Engineer: What is the target?

Analyst: A bacterial propanediol utilization protein, or possibly one domain of it. The site combines strands, loops and a short helix.

Engineer: The target sequence is: MANALTIRIETTGVVRSGNSKAGNEYHMCEAFGHLPGIPYPQRFEYYAAKQNEILPAGHYECDITCRVKDDRLWFEVDPRQARRVASPAAAKAPVQAAS

The starting antibody Fv is: VH: EVKLEESGGGLVQPGGSMKLSCAASGFTFSDHRMDWVRQSPEKGLEWVAEIDPKSRNYAIHYAESVKGRFTVSRDDSKSSVYLQMNSLRAEDTGIYYCSGISYRYWGQGTLVTVSA VL: QVVLTQSPGIMSASPGEKVTITCSASSSITLMYWFQQKPGTSPKLWIYSTNKLASGVPARFRGSGSGTSYSLTISRMEAEDAATYYCQQTYDLPYTFGGGTKLEIK

This is the structural model for those sequences.
Amino acid sequence: MANALTIRIETTGVVRSGNSKAGNEYHMCEAFGHLPGIPYPQRFEYYAAKQNEILPAGHYECDITCRVKDDRLWFEVDPRQARRVASPAAAKAPVQAAS
Amino acid sequence: EVKLEESGGGLVQPGGSMKLSCAASGFTFSDHRMDWVRQSPEKGLEWVAEIDPKSRNYAIHYAESVKGRFTVSRDDSKSSVYLQMNSLRAEDTGIYYCSGISYRYWGQGTLVTVSA
Amino acid sequence: QVVLTQSPGIMSASPGEKVTITCSASSSITLMYWFQQKPGTSPKLWIYSTNKLASGVPARFRGSGSGTSYSLTISRMEAEDAATYYCQQTYDLPYTFGGGTKLEIK
């Protein structure tokens, strides 16, 4: 069954890349999540196995998946299912005098 | 020692079908994405398809030029990846390579010739 | 799709010369692969993650670049470096290769 929860994230395009001992390419990608009950976006990193899974800087809505691991609930954001959304604050903001 | 060995190439008429195989050894095949890449004098190197390991739900992507005609598959129990090629065209002629472990290893290639 | 344009298409270099091969992308990407191929053999991974040398690649090779502009440099040409070099991007589907640069020894 598809999960019932979504999260709003903001990605920056900042990526830390490397190869595992087995030789597999990996990418750890910076994002900021809007978590329920927490007033400011929280920095986290999502994993990408391929360069084409790196989300360009922007605003996205992602599904949250849940599983049990070691008798605990684990929540994950999978960027492969991310949907690009408009930036609510920046989409029609007036031009500012300074950056 | 990592080895990749392609087979199944040969001469085929336009519109025909052919299945390529790539046998792998020397690494844990089921952990790795595999790619098919082809090469011709006219087009150089051209990526054809990728297939992810089981841990990524065997996700598949194709080059636009082969989508709908080619099917990539894998059999982890045989450490093998396959490329089923249907509705072959002259422009599909080339040497077909399998590659793995983020392109670190390549087979010797198998020649596919599509000619009337 | 992202088009990779390699320059030059063919070049010659004398032993000891510095060689630079460029790869220009039609839109910004993150990392570049480079492959070396000699006649009658399969491509070999030469440089990955833009600037990391694959196993066994001589230290005279260097990769660099970002965004749309990437290069492979040989600090001092050796006869064994004569080959065709290909760049590849895997940032956008479909993955694409450059057209190749044939490097000949003079």
């Amino acid at each position: 069954m598809a999960n019932a929860l979504t999260i709003r994230i903001e990605t920056t395009g900042v990526v830390r890349s490397g190869n595992s001992k087995a030789g597999n390419e990996y990418h750890m990608c910076e994002a900021f999540g809007h978590l329920p009950g927490i007033p400011y976006p929280q920095r986290f990193e999502y994993y990408a196995a391929k360069q084409n899974e790196i989300l360009p800087a922007g605003h996205y809505e992602c599904d949250i998946t849940c599983r049990v691991k070691d008798d605990r609930l684990w929540f994950e954001v999978d960027p492969r299912q991310a949907r690009r959304v408009a930036s609510p604050a920046a989409a029609k903001a007036p031009v500012q005098a300074a950056s | 020692e990592v080895k990749l060995e392609e087979s199944g190439g040969g001469l085929v008429q336009p519109g025909g079908s052919m299945k390529l195989s790539c046998a792998a050894s020397g690494f844990t095949f089921s952990d790795h994405r595999m790619d098919w890449v082809r090469q011709s004098p006219e087009k150089g190197l051209e990526w054809v398809a990728e297939i992810d390991p089981k841990s990524r739900n065997y996700a598949i992507h194709y080059a636009e030029s082969v989508k709908g005609r080619f099917t990539v598959s894998r059999d982890d129990s045989k450490s093998s990846v396959y490329l089923q090629m249907n509705s072959l065209r002259a422009e599909d002629t080339g040497i077909y390579y399998c590659s793995g472990i983020s392109y670190r290893y390549w087979g010797q290639g198998t020649l596919v010739t599509v000619s009337a | 799709q992202v088009v990779l344009t390699q320059s030059p298409g063919i070049m010659s270099a004398s032993p000891g010369e510095k060689v630079t091969i460029t790869c220009s992308a039609s839109s910004s990407i993150t990392l570049m692969y480079w492959f070396q191929q000699k006649p009658g053999t399969s491509p070999k991974l030469w440089i990955y993650s833009t600037n990391k040398l694959a196993s066994g690649v001589p230290a005279r090779f260097r990769g660099s670049g970002s965004g749309t502009s990437y290069s492979l440099t040989i600090s001092r040409m050796e006869a064994e470096d004569a080959a065709t070099y290909y760049c590849q991007q895997t940032y956008d589907l479909p993955y694409t290769f450059g057209g190749g640069t044939k490097l000949e020894i003079k």

Analyst: Every structure and effect here comes from prediction, and none is confirmed by experiment. Numbering is sequential along each chain. Antibody residues are marked heavy-chain or light-chain; unmarked residues are the target's.

Engineer: Take heavy-chain R33P with light-chain S49L. The arginine rests against Lys50, and the serine grazes Asn19.

Analyst: This variant is a better predicted binder and becomes the baseline. The proline only brushes Asn24 and Lys50, while the leucine covers Ser17, Gly18 and Glu25. Added packing or the removal of a positive charge beside Lys50 could be responsible.

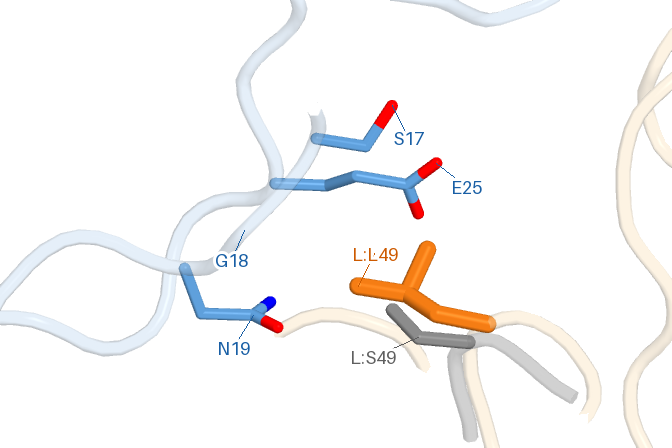
Light-chain S49L near target Ser17, Gly18, Asn19 and Glu25, with the old side chain gray, the new one orange and the target blue. Dashes in these pictures mark polar contacts in a single prediction; the description keeps to bonds found in a majority of the models.

Engineer: What about light-chain L31S and L49N? The first leucine meets Gln51, the second Ser17, Gly18 and Glu25.

Analyst: Together they are expected to reduce affinity sharply. No reliable pose emerges, perhaps because small polar side chains cannot replace the leucines' packing.

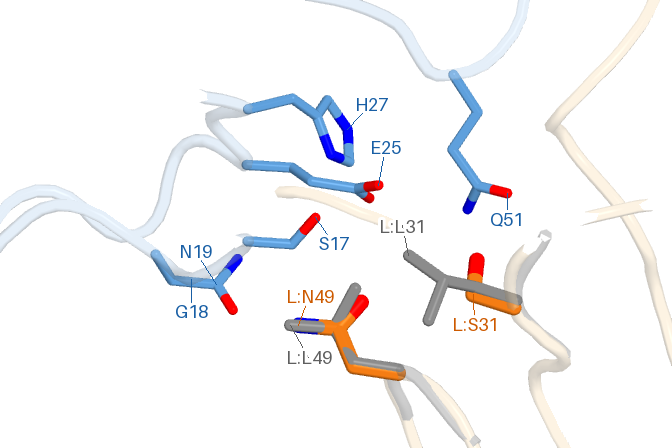
Light-chain L31S and L49N with target Ser17, Gly18, Glu25 and Gln51.

Engineer: And light-chain Y33H with Y91G? The first tyrosine hydrogen-bonds to Glu25; the second skims Gln51, Asn52 and Pro56.

Analyst: The result is a much poorer predicted binder, with no dependable placement. Histidine may fall short of Glu25, or glycine may loosen CDR-L3.

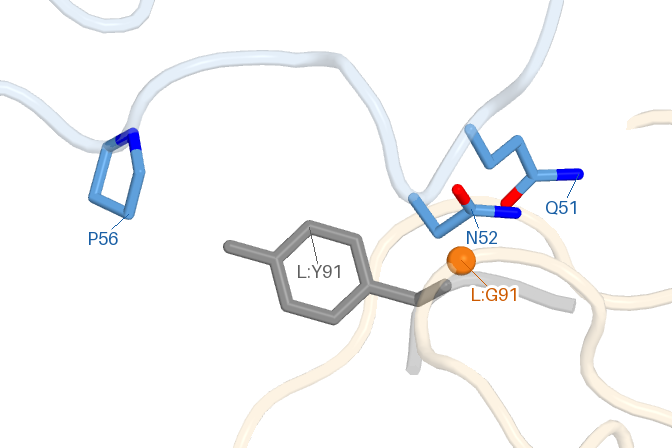
Light-chain Y91G beside target Gln51, Asn52 and Pro56.

Engineer: In light-chain I29V with L31Y, the isoleucine has no consistent contact and the leucine lies against Gln51.

Analyst: These replacements are expected to enhance affinity, and both join the baseline. The valine makes no lasting contact either, but the tyrosine packs against Ser17, His27 and Gln51 and hydrogen-bonds to Ser17. Its reach is a plausible cause, though it is not tested alone.

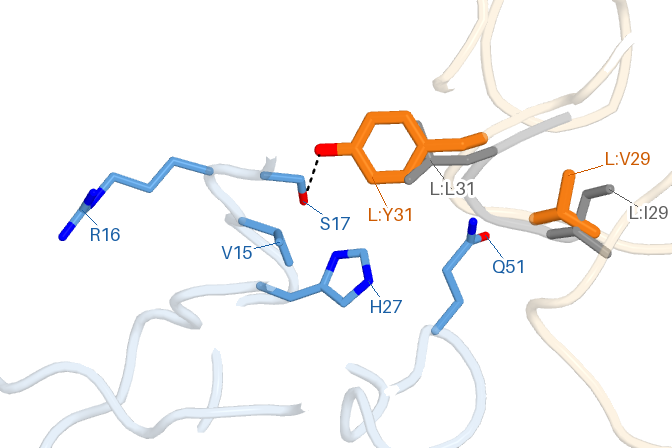
Light-chain L31Y and I29V with target Ser17, His27 and Gln51.

Engineer: How do light-chain L49M and L93M fare? One leucine covers Ser17, Gly18 and Glu25, the other Asn52.

Analyst: Predicted affinity falls steeply. The first methionine keeps the same partners, but the second hardly reaches Asn52, and light-chain Thr90 loses its backbone hydrogen bond there. A weaker hold on the helix may contribute.

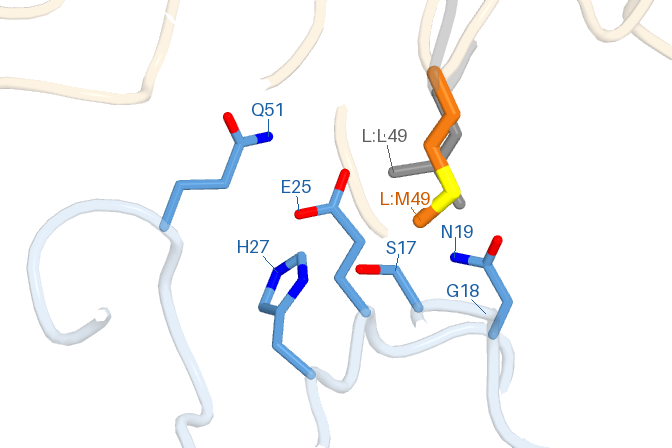
Light-chain L49M near target Ser17, Gly18 and Glu25.

Engineer: Consider heavy-chain R56K. The arginine packs against Ala49 and Lys50 and forms a salt bridge with Glu53, near the positive charges of Lys50 and Arg80.

Analyst: It is a poorer predicted binder. Lysine keeps the salt bridge but loses the packing, suggesting that arginine's broad, flat end offers more than charge.

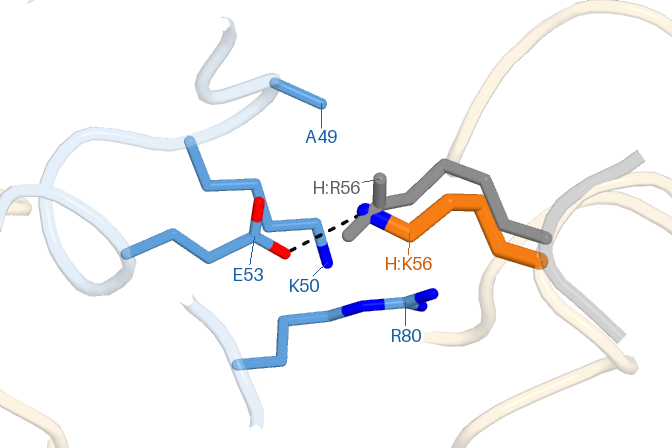
Heavy-chain R56K among target Ala49, Lys50, Glu53 and Arg80.

Engineer: Suppose that arginine changes through heavy-chain R56D, alongside heavy-chain I101Y, where isoleucine sits against Gly23.

Analyst: A large loss of affinity is expected, and the pose is uncertain. Aspartate could repel Glu53, and tyrosine could crowd Gly23.

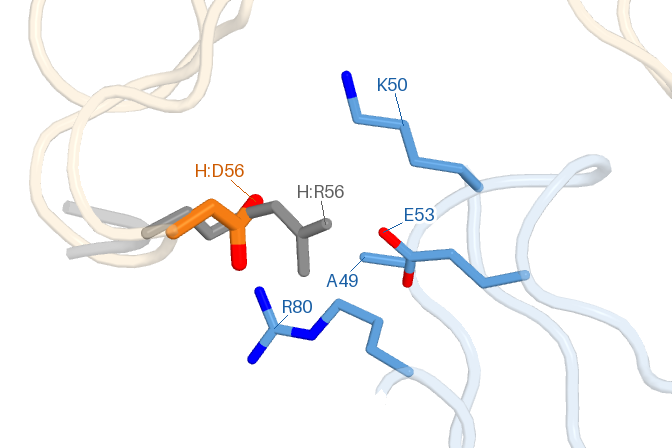
Heavy-chain R56D with target Ala49, Lys50, Glu53 and Arg80.

Engineer: Light-chain Y48Q replaces a framework tyrosine that just brushes Asn19. What happens?

Analyst: Predicted affinity is about unchanged, so the baseline keeps tyrosine. Glutamine hydrogen-bonds to Asn19 and Glu25, but such bonds may only repay the cost of displacing water.

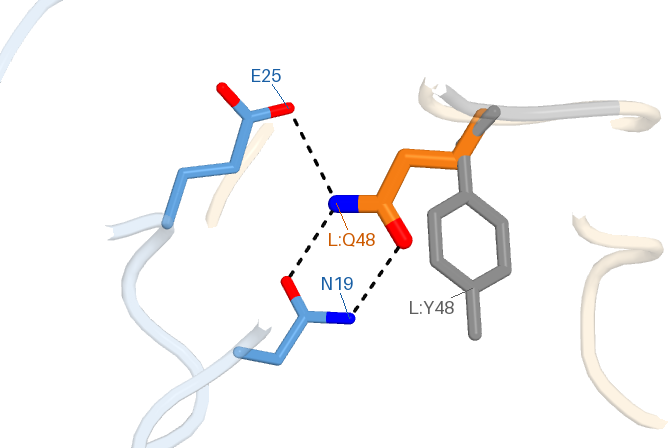
Light-chain Y48Q beside target Asn19 and Glu25.

Engineer: What of light-chain Y95L, where tyrosine hydrogen-bonds to Asn52?

Analyst: That replacement alone gives a far poorer predicted binder, without a trustworthy pose. Leucine has neither hydroxyl nor ring, so the bond, the aromatic shape or both probably matter.

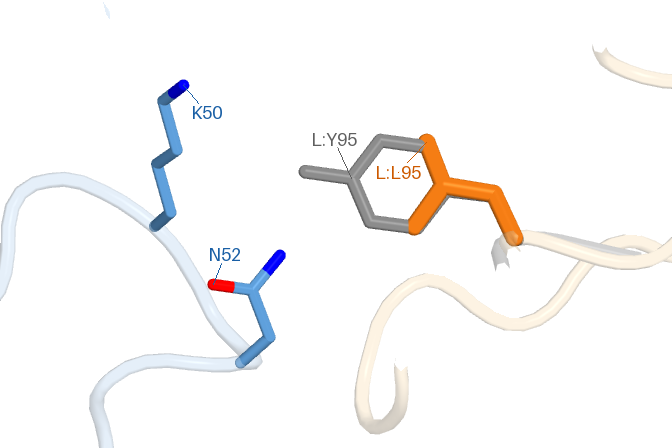
Light-chain Y95L near target Lys50 and Asn52.

Engineer: Now heavy-chain S102T with light-chain Y31N. The serine bonds to the backbone of Gly23 and Glu25; the tyrosine spans Ser17, His27 and Gln51.

Analyst: The pair is expected to reduce affinity. Threonine merely packs against Glu25, and the asparagine offers only a backbone hydrogen bond to Gln51. Either loss could account for it.

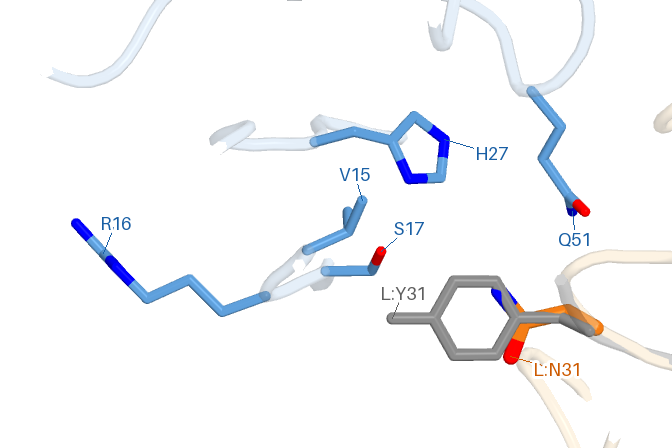
Light-chain Y31N with target Ser17, His27 and Gln51.

Engineer: With light-chain Y31L and L49F, that tyrosine changes along with the leucine over Ser17, Gly18 and Glu25.

Analyst: This is a poorer predicted binder than the baseline. Phenylalanine extends the packing to Asn19 and His27, while the new leucine holds only Gln51. The wider coverage apparently fails to make up for losing the tyrosine, or brings its own cost.

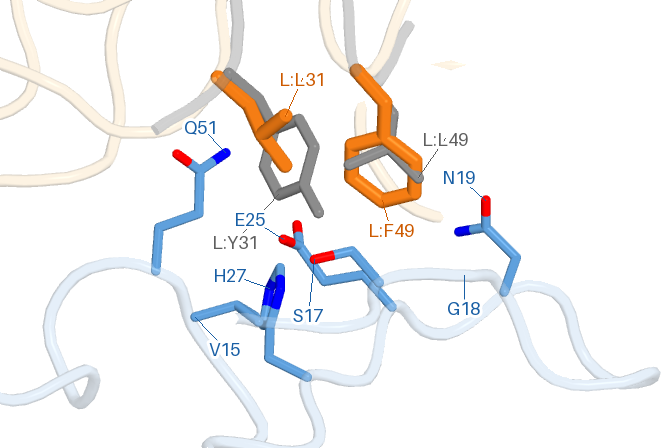
Light-chain L49F and Y31L near target Ser17, Asn19, Glu25, His27 and Gln51.

Engineer: What does light-chain L49N do by itself, at that same Ser17, Gly18 and Glu25 patch?

Analyst: Expected affinity drops heavily, and no convincing pose remains. Asparagine resembles leucine in size, so the patch seems to favor a nonpolar partner despite its polar residues.

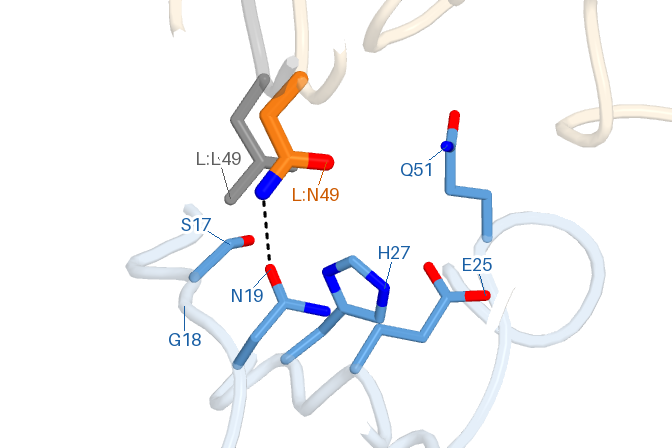
Light-chain L49N by target Ser17, Gly18 and Glu25.

Engineer: Heavy-chain D52E lengthens an aspartate that forms a salt bridge with Lys50. How does it compare?

Analyst: It is a far poorer predicted binder. The salt bridge survives, and light-chain Tyr91 trades packing on Ile54 for a backbone bond to Asn52. The longer side chain may shift the fit, but the contacts do not explain so large a loss.

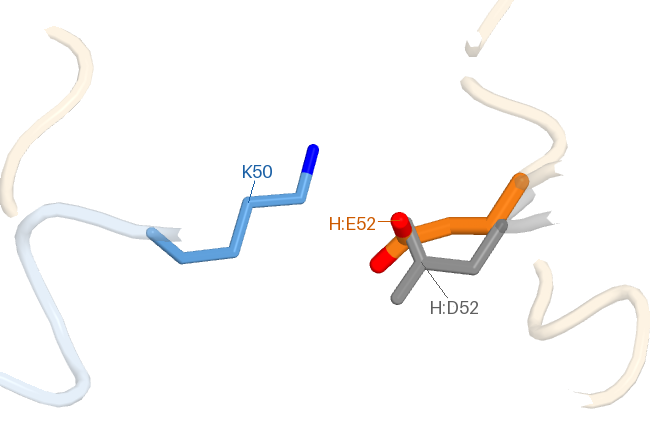
Heavy-chain D52E beside target Lys50.

Engineer: And light-chain T30V, where threonine lightly touches Ile54?

Analyst: It is expected to enhance affinity and enters the baseline. Valine only grazes Val15, while light-chain Thr90 loses its backbone bond to Asn52 and light-chain Tyr91 its packing on Ile54. Nonpolar neighbors may suit valine, but these contacts leave the gain unexplained.

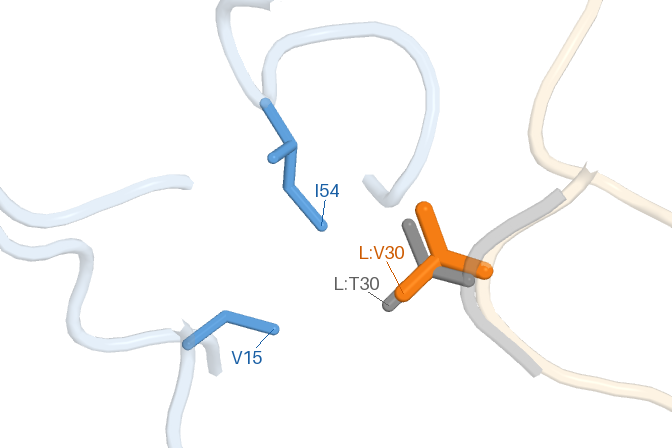
Light-chain T30V near target Val15 and Ile54.

Engineer: Light-chain Y91A removes a ring lying against Gln51. What follows?

Analyst: Little changes in predicted affinity, and the baseline stands. Alanine skims Gln51 and Asn52, while light-chain Val30 packs against Ile54 and light-chain Thr90 regains its backbone bond. The ring looks dispensable, so the earlier loss with light-chain Y33H and Y91G may reflect the histidine or glycine's flexibility.

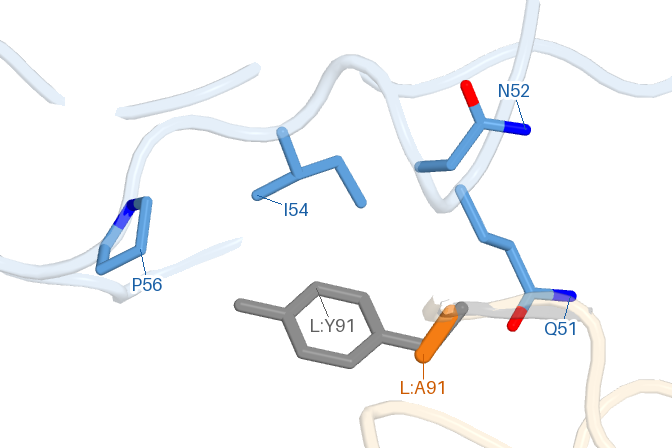
Light-chain Y91A with target Gln51, Asn52, Ile54 and Pro56.

Engineer: Take heavy-chain S102E with light-chain Y33D. The serine bonds to the Gly23 and Glu25 backbone, and the tyrosine also bonds to Glu25.

Analyst: They are expected to reduce affinity greatly. The new glutamate bonds instead to the Lys50 backbone, and the aspartate to Gln51. Both abandon Glu25, plausibly because like charges repel.

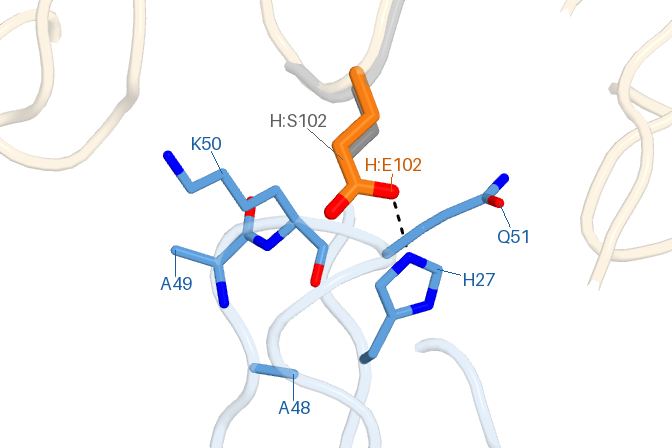
Heavy-chain S102E near target His27, Ala49, Lys50 and Gln51.

Engineer: How about heavy-chain D31Y with light-chain L93Y? The aspartate's backbone bonds to Asn24, and the leucine rests on Asn52.

Analyst: The variant is a poorer predicted binder. Both contacts persist, but light-chain Tyr95 loses its hydrogen bond to Asn52, possibly disturbed by the new ring nearby.

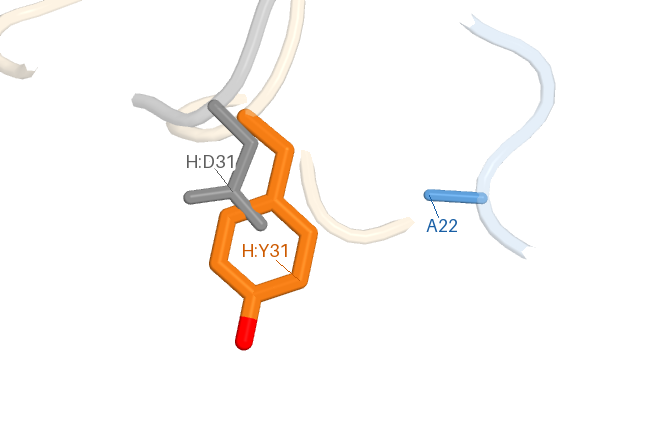
Heavy-chain D31Y beside target Ala22.

Engineer: Consider heavy-chain S102K with light-chain T90E. The serine holds the Gly23 and Glu25 backbone; the threonine hydrogen-bonds to Gln51.

Analyst: Lower affinity is predicted. Lysine gains a salt bridge with Glu25, but the new glutamate sits near that same negative charge. The original hydrogen bonds disappear, as does the one from heavy-chain Arg104 to Asn19, which probably outweighs the bridge.

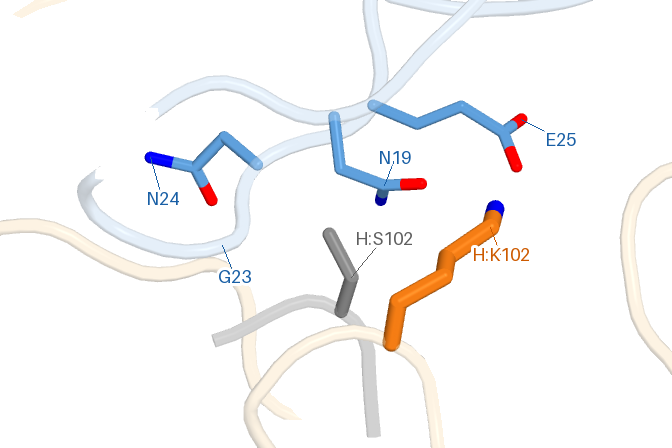
Heavy-chain S102K with target Asn19, Gly23, Asn24 and Glu25.

Engineer: Which design is best overall?

Analyst: The one carrying heavy-chain R33P and light-chain I29V, T30V, L31Y and S49L. It is a far better predicted binder than the start, with moderate confidence in its interface.

Its sequence is: VH: EVKLEESGGGLVQPGGSMKLSCAASGFTFSDHPMDWVRQSPEKGLEWVAEIDPKSRNYAIHYAESVKGRFTVSRDDSKSSVYLQMNSLRAEDTGIYYCSGISYRYWGQGTLVTVSA VL: QVVLTQSPGIMSASPGEKVTITCSASSSVVYMYWFQQKPGTSPKLWIYLTNKLASGVPARFRGSGSGTSYSLTISRMEAEDAATYYCQQTYDLPYTFGGGTKLEIK

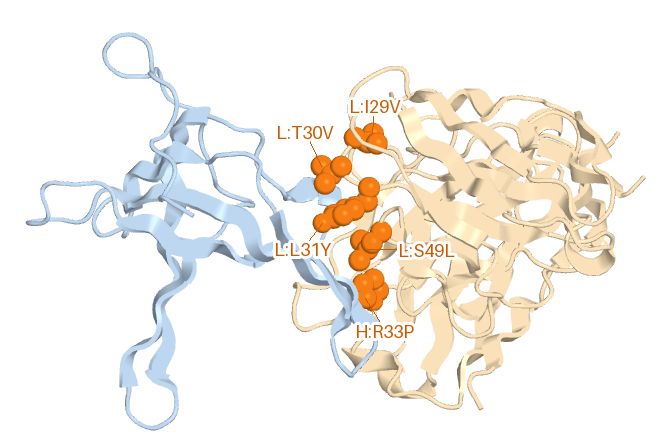
The whole final complex, with the target pale blue, the antibody pale orange and side chains that differ from the start as orange spheres.

Engineer: What does this target want from a binder?

Analyst: Along the strands, the predictions favor light-chain Leu49 over Ser17, Gly18 and Glu25, and light-chain Tyr31 bridging Ser17, His27 and Gln51. Around Glu25 they favor neutral hydrogen-bond donors, heavy-chain Ser102 and light-chain Tyr33, although these only change in paired replacements.

Around the helix, they favor light-chain Tyr95 and Leu93 at Asn52, the short acidic heavy-chain Asp52 at Lys50, and heavy-chain Arg56 supplying both packing and a salt bridge to Glu53. At the edge, light-chain position 30 prefers valine to threonine, while light-chain positions 48 and 91 tolerate glutamine and alanine, respectively.

The predictions argue against asparagine at light-chain position 49, losing light-chain Tyr95 and, less directly, placing acids near Glu25 or Glu53. They also caution against assuming that equal charge means equal fit, since both heavy-chain D52E and R56K keep their salt bridges yet lower predicted affinity.